# Designing an antibody Fv against a TnsA endonuclease N-terminal domain-containing protein

The target is a bacterial TnsA endonuclease N-terminal domain-containing protein: MVLDTKTWEQSVAFYLEQNALVESYVRNDHLDFTIDYEFSGSQHTYLPDFLVKMKKGATLILEVKGFEDEQDRAKYEAAKRWCAAVSAWGKMGAWRFAVCRDPKKLNDIIANHN

The starting Fv, numbered sequentially along each chain: VH: EVQLQQSGAELVKPGASVKLSCTASGFNFTDSLIHWVKQRPEQGLEWIGRILVNRRSTKYDPKFQGKATITADTSSNTAYLQLSSLTSEDTAVYYCARNQYFKYWGQGTTLTVSS VL: DIVLTQSQKFMSTSVGDRVSVTCKASQNVDLFVAWYQQKPGQSPKALIYSLIIRYSGVPDRFTGSGSGTDFTLTISNVQSEDLAEYFCQQATTPPRTFGGGTKLEIK

Predicted structure:
Amino acid sequence: MVLDTKTWEQSVAFYLEQNALVESYVRNDHLDFTIDYEFSGSQHTYLPDFLVKMKKGATLILEVKGFEDEQDRAKYEAAKRWCAAVSAWGKMGAWRFAVCRDPKKLNDIIANHN
Amino acid sequence: EVQLQQSGAELVKPGASVKLSCTASGFNFTDSLIHWVKQRPEQGLEWIGRILVNRRSTKYDPKFQGKATITADTSSNTAYLQLSSLTSEDTAVYYCARNQYFKYWGQGTTLTVSS
Amino acid sequence: DIVLTQSQKFMSTSVGDRVSVTCKASQNVDLFVAWYQQKPGQSPKALIYSLIIRYSGVPDRFTGSGSGTDFTLTISNVQSEDLAEYFCQQATTPPRTFGGGTKLEIK
């Protein structure tokens, strides 16, 4: 059975709009934000689903995903490394990465990264 | 080794069309963004547009709407830039580049539009 | 469109010096800034992405910095091979835009 991640992304967007800790968010299908990663000896391109600006100033790169494979894990490790590098510099606030595997858990994810 | 190999120099007449190519190797072409950039000495670097290959989704700078058409062929790992209704303003070096930050650039294709 | 301004079109320096190339954006582009080096007759070469991160193989004498709308590429211990034109780019919102360039001459 193929999961309809488009419906999940719309649910996540709805929860983001309602969450009091969220300043703003953008779907990445309008931004072209990419993170390069390596998998099976080849360079690949990852486009995360959302960028979420928190009211306290942190930025959350947010992926919506039901099932993960080895390639997904490679994407996520690259995203975490990118976030750590830019956060360590210290002048652009904290950048974090999270995977939302259930839209109903989004508010918990947001609270945990506040 | 990542490469973007561009087609050779072109000499064309005003009013014609031309199709420039950019062939990728050493990375996954299908999940990439391929950009096209125009360079003229006095105008610097100008972004033309890009294609997200796996979705065949294009975006253009409004200055190039109607002038430029970006396509891709995943069977040959090749992106194309078609320029129509050529004028002397289209004389430039054209580059292709990959992804959000242009780590890899093609070698450039010189286009000369002359009568 | 986001306009990037490099106020210095030309800069002259000597081997061993420290030089700073500046770039100002017309609006906040966060950390989505890249810097390129272009030597005569060559394609641009990427130096810095995400404002501060050097690409592999780029000497550590090249450093990106800045915040908000003001960005700087610093070249410490300038070498003769650093003779080039340097461009900033914003990499967040289409249309992608570049600074006008700064030509660095080495005495």

Every structure and outcome here is a computational prediction, with no laboratory measurement behind it.

## CDR-H1, CDR-L1 and their neighbors

Design 1, VH D31→L + VH R98→D, is predicted to impair binding severely. In the starting Fv, VH D31 hydrogen-bonds to target H44 and the T45 backbone, while VH R98 bonds to target Q43 and T45. Leucine cannot make side-chain hydrogen bonds, and aspartate shortens position 98 and reverses its charge. Neither new residue is placed reliably, so the structural explanation is tentative.

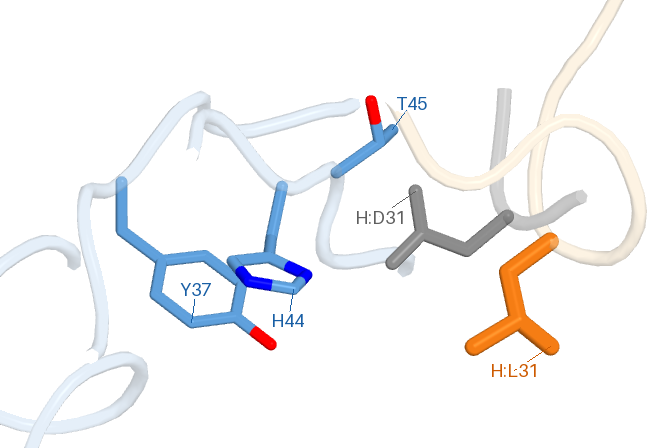
VH D31→L near target Y37, H44 and T45, with the old side chain gray, the new one orange and the target blue. Throughout, dashed lines are the polar contacts of just the one model drawn; some don't hold up in repeat predictions, and the text doesn't count them.

Design 2, VH D31→L + VH R55→L, is also strongly disfavored by the calculation. VH L31 only grazes target T45 and loses the aspartate's hydrogen bonds. Position 55 has no stable contact before or after, so suspicion falls on the leucine facing a polar target strand.

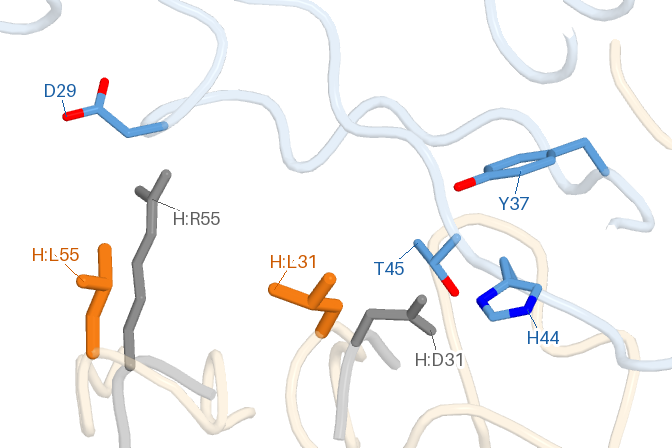
VH D31→L + VH R55→L, with target D29, Y37, H44 and T45.

Design 3, VH S32→H + VL L31→A, is predicted to weaken binding greatly. The histidine gains packing against target H44 and T45 and a bond to T45, though VH R98 loses its own bond there. VL L31 spans target W82, V86, M92 and W95, whereas alanine reaches only M92. Uncovering that hydrophobic patch plausibly outweighs the gain.

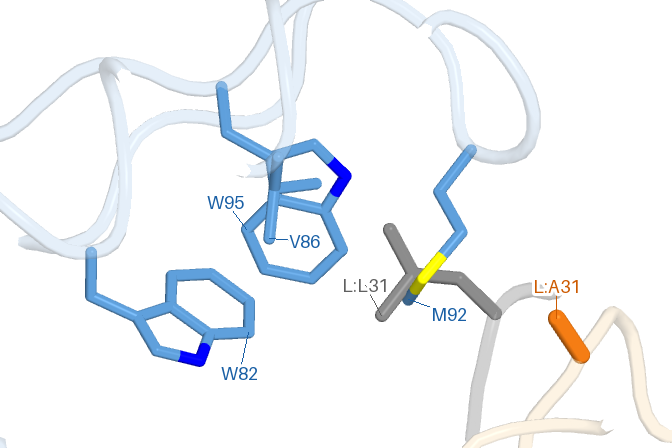
VL L31→A beside target W82, V86, M92 and W95.

With design 4, VH R55→F + VL L31→T, predicted binding again falls sharply. VH position 55 still makes no lasting contact. Threonine, shorter and more polar than leucine, keeps only target M92. VL I52 and I53 pick up contacts around M92, but VL F32 leaves target F33 and VL L51 leaves target W89.

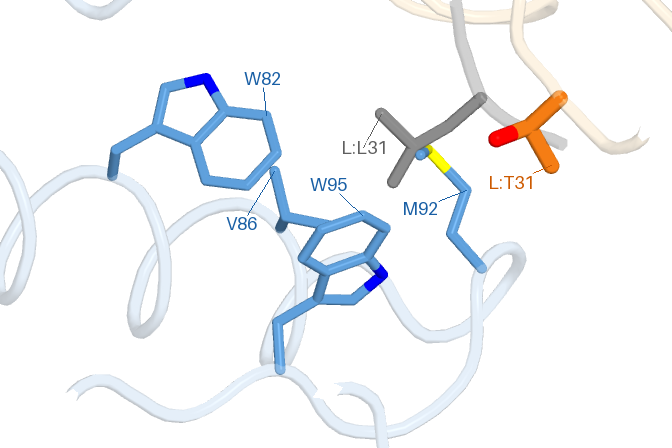
VL L31→T facing target W82, V86, M92 and W95.

## The VH loops and target D32 to T45

Design 5, VH D31→S + VH Q100→G, is disfavored by the calculation. Serine keeps the bond to the target T45 backbone but loses H44. Glycine retains a main-chain bond to target T34, without the glutamine's side-chain bond or its packing on F33 and T34. Either loss could matter.

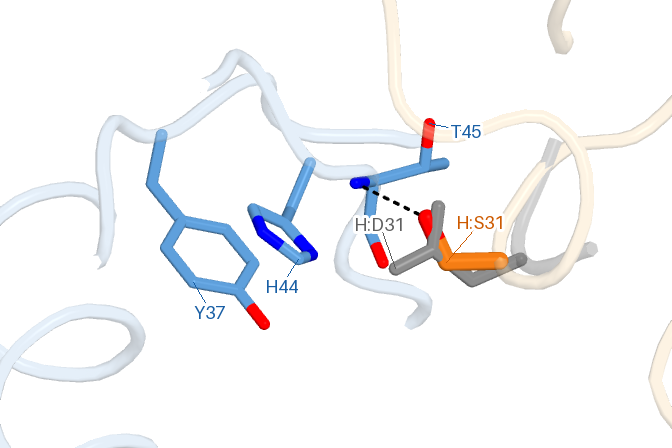
VH D31→S near target Y37, H44 and T45.

Design 6, VH R50→Y + VL T92→L, leaves predicted binding about the same, and the starting Fv remains the incumbent. Tyrosine replaces the arginine's salt bridge to target D32 with a hydrogen bond and packing. VH K59 now forms a salt bridge to D32, which may compensate. VL position 92 only brushes target L31 either way.

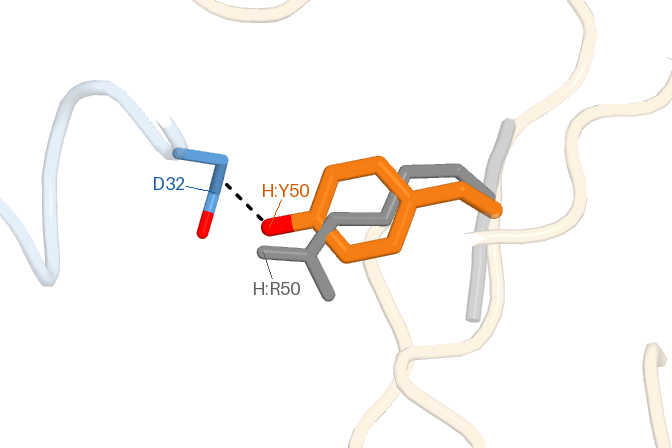
VH R50→Y with target D32.

Design 7, VH F27→L + VH D31→Y, is predicted to impair binding. Position 27 stays at the fringe of target S42 and Q43. The tyrosine bonds to target T45 only through its own backbone, and its ring recovers none of the aspartate's contact with H44.

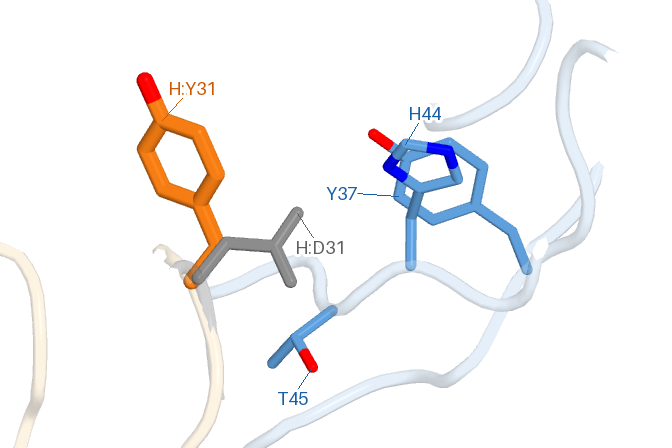
VH D31→Y alongside target Y37, H44 and T45.

## CDR-L2 and the target's W82 helix

Design 8, VL Y49→G + VL I52→F, is predicted to strengthen binding and becomes the incumbent. The framework tyrosine hardly meets target W82, so glycine gives up little contact. VL I52 rests on target W89, while the larger phenylalanine reaches both V86 and W89. An aromatic ring suits this nonpolar helix face, although the two mutations are never tested separately.

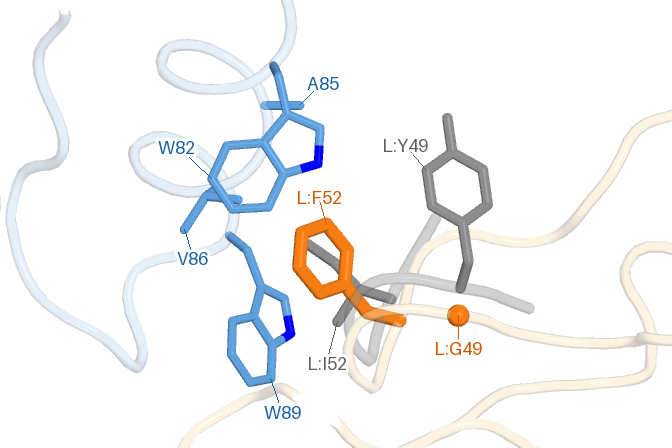
VL Y49→G + VL I52→F beside target W82, A85, V86 and W89.

## CDR-H2 and the target's polar strands

Design 9, VH K59→H + VH N99→L, is predicted to weaken binding relative to the new incumbent. Histidine still packs on target H30 but drops the lysine's bond to the D29 backbone. VH N99 bonds to target D36 and T45, whereas leucine merely skims T34. New bonds from VL R96 to target L31 and D32 apparently do not make up the difference.

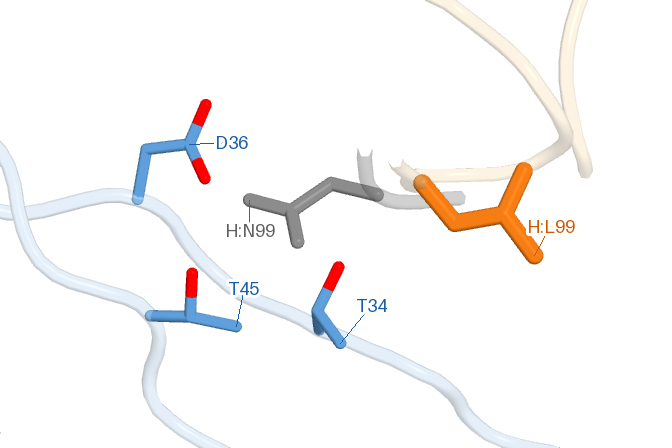
VH N99→L among target T34, D36 and T45.

The calculation also disfavors design 10, VH D31→S + VH L52→I. Serine again holds the target T45 backbone and gives up H44, while position 52 stays marginal near target L47. Every D31 replacement loses H44, which suggests that contact matters, though each comes with a second mutation.

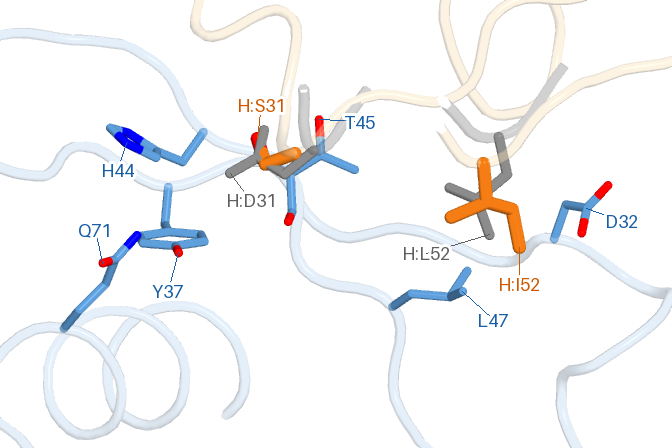
VH D31→S + VH L52→I, with target D32, H44, T45 and L47.

## CDR-L1, CDR-L3 and CDR-H3

Design 11, VL D30→L + VL T92→F, is predicted to improve binding and takes over as incumbent, keeping the design 8 mutations. Both original residues make only glancing contact. Now VL L30 packs on target M92 and VL F92 on target L31, so nonpolar side chains meet nonpolar partners. VL S50 also bonds to target W82, and VL T93 to the target H30 backbone. Leucine at 92 makes no such packing in design 6, hinting that the ring's size helps, but the credit belongs to the pair.

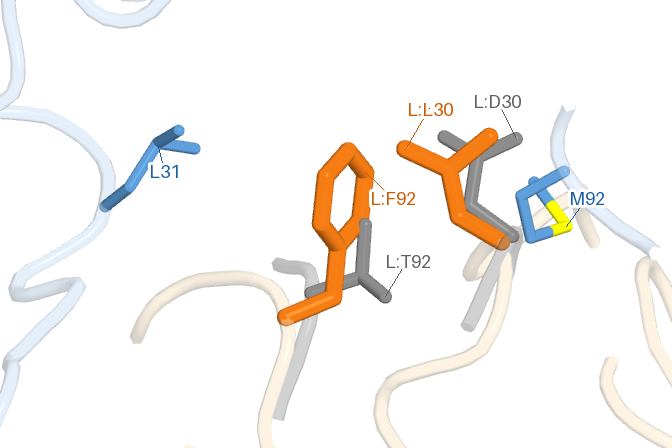
VL D30→L + VL T92→F with target L31 and M92.

Design 12, VL L31→P + VL P94→A, is predicted to impair binding. In the incumbent, VL L31 lies against target W89 and M92, and proline keeps only M92. Alanine at 94 loses the packing on target L31. VL L30 also slips off M92, perhaps because the new proline reshapes CDR-L1.

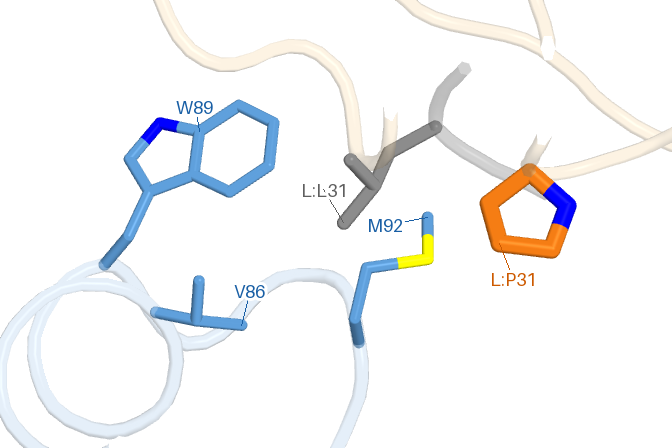
VL L31→P near target V86, W89 and M92.

Design 13, VH Q100→A + VL L31→P, is likewise disfavored. Alanine loses the glutamine's bond to the target T34 backbone and hardly reaches F33 or T34. Proline makes only faint contact with target M92, and VL L30 again lets go. Like alanine and threonine, it covers less of this patch than leucine.

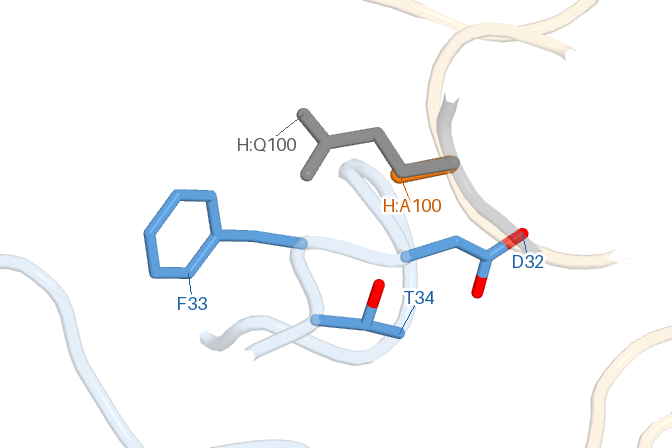
VH Q100→A beside target D32, F33 and T34.

## Around target Q43 and T34

For design 14, VH F27→S + VH Y104→G, the predicted loss of binding is large. In the incumbent, both aromatics make only slight contact near target Q43, and their replacements make nothing stable. Those direct contacts explain little. VH R98 does lose its bond to Q43, so the rings may support the surrounding loops.

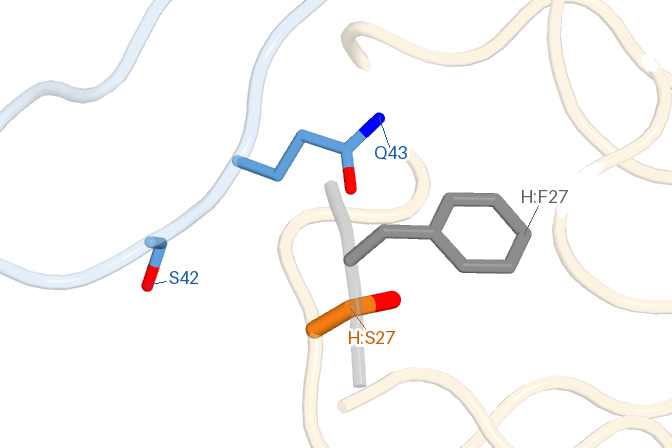
VH F27→S near target S42 and Q43.

Design 15, VH S32→N + VH Q100→S, is heavily disfavored by the calculation. Asparagine gains a bond to target T45, but neighboring VH D31 stops packing there. Serine at 100 engages target D32 instead of F33 and T34. Glycine, alanine and serine all seem too short to do the glutamine's job.

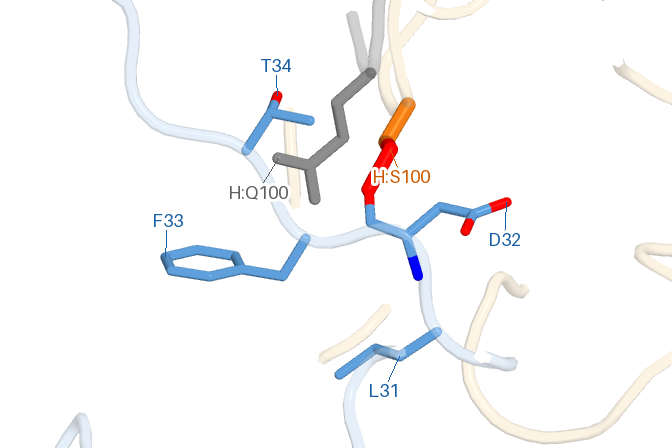
VH Q100→S with target L31, D32, F33 and T34.

Design 16, VH N28→D + VL L51→N, is predicted to weaken binding. Aspartate preserves the main-chain bond to target Q43 and the packing on H44. VL L51 covers target W82, A85 and V86, but polar asparagine keeps only W82, and VL S50 loses its bond there. The contacts point toward the VL mutation, although the added VH charge could contribute.

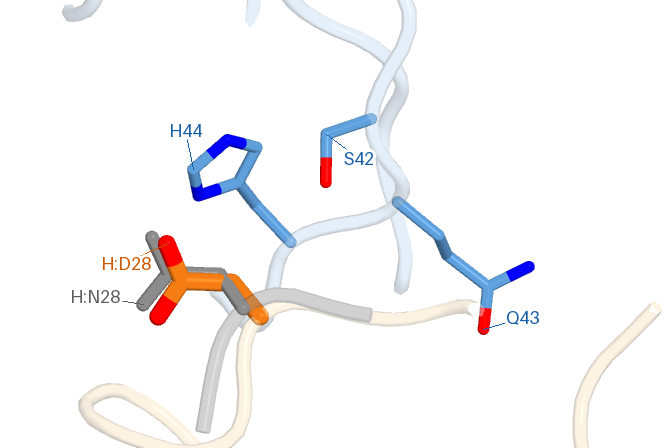
VH N28→D beside target S42, Q43 and H44.

## What the target wants from a binder

The best design overall is design 11, carrying VL D30→L + VL Y49→G + VL I52→F + VL T92→F. Its interface is confidently modelled, and it is predicted to bind better than the starting Fv.

Its sequence: VH: EVQLQQSGAELVKPGASVKLSCTASGFNFTDSLIHWVKQRPEQGLEWIGRILVNRRSTKYDPKFQGKATITADTSSNTAYLQLSSLTSEDTAVYYCARNQYFKYWGQGTTLTVSS VL: DIVLTQSQKFMSTSVGDRVSVTCKASQNVLLFVAWYQQKPGQSPKALIGSLFIRYSGVPDRFTGSGSGTDFTLTISNVQSEDLAEYFCQQAFTPPRTFGGGTKLEIK

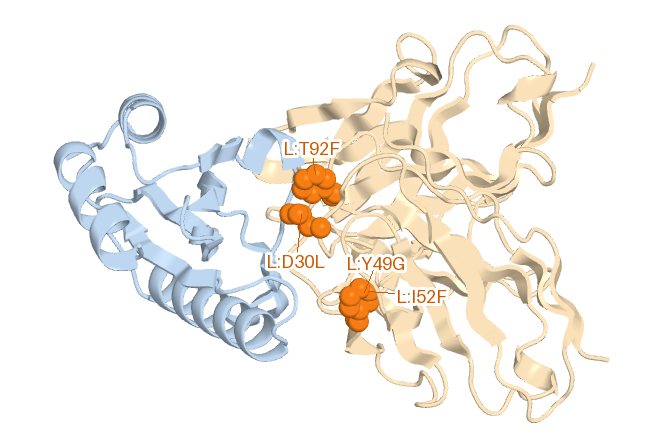
The whole final complex, with the target pale blue, the binder pale orange and side chains that differ from the start as orange spheres.

On the VH side, the predictions favor polar side chains that can hydrogen-bond to the target's strands: D31 for target H44 and T45, R98 for Q43 and T45, N99 for D36 and T45, and Q100 for F33 and T34. Target D32 pairs with VH R50, though tyrosine appears tolerable with VH K59 nearby.

On the VL side, they favor substantial hydrophobic residues: L30, L31, L51 and F52 over the target surface from W82 to M92, and F92 and P94 against target L31.

Because every mutation is tested in a pair, these individual preferences are inferences. The calculations argue against putting leucine in place of the VH hydrogen bonders, shortening VH Q100, enlarging VH S32, or placing small, polar or proline residues in the VL hydrophobic patch. They also favor keeping the aromatic VH F27 and Y104, however little these touch the target.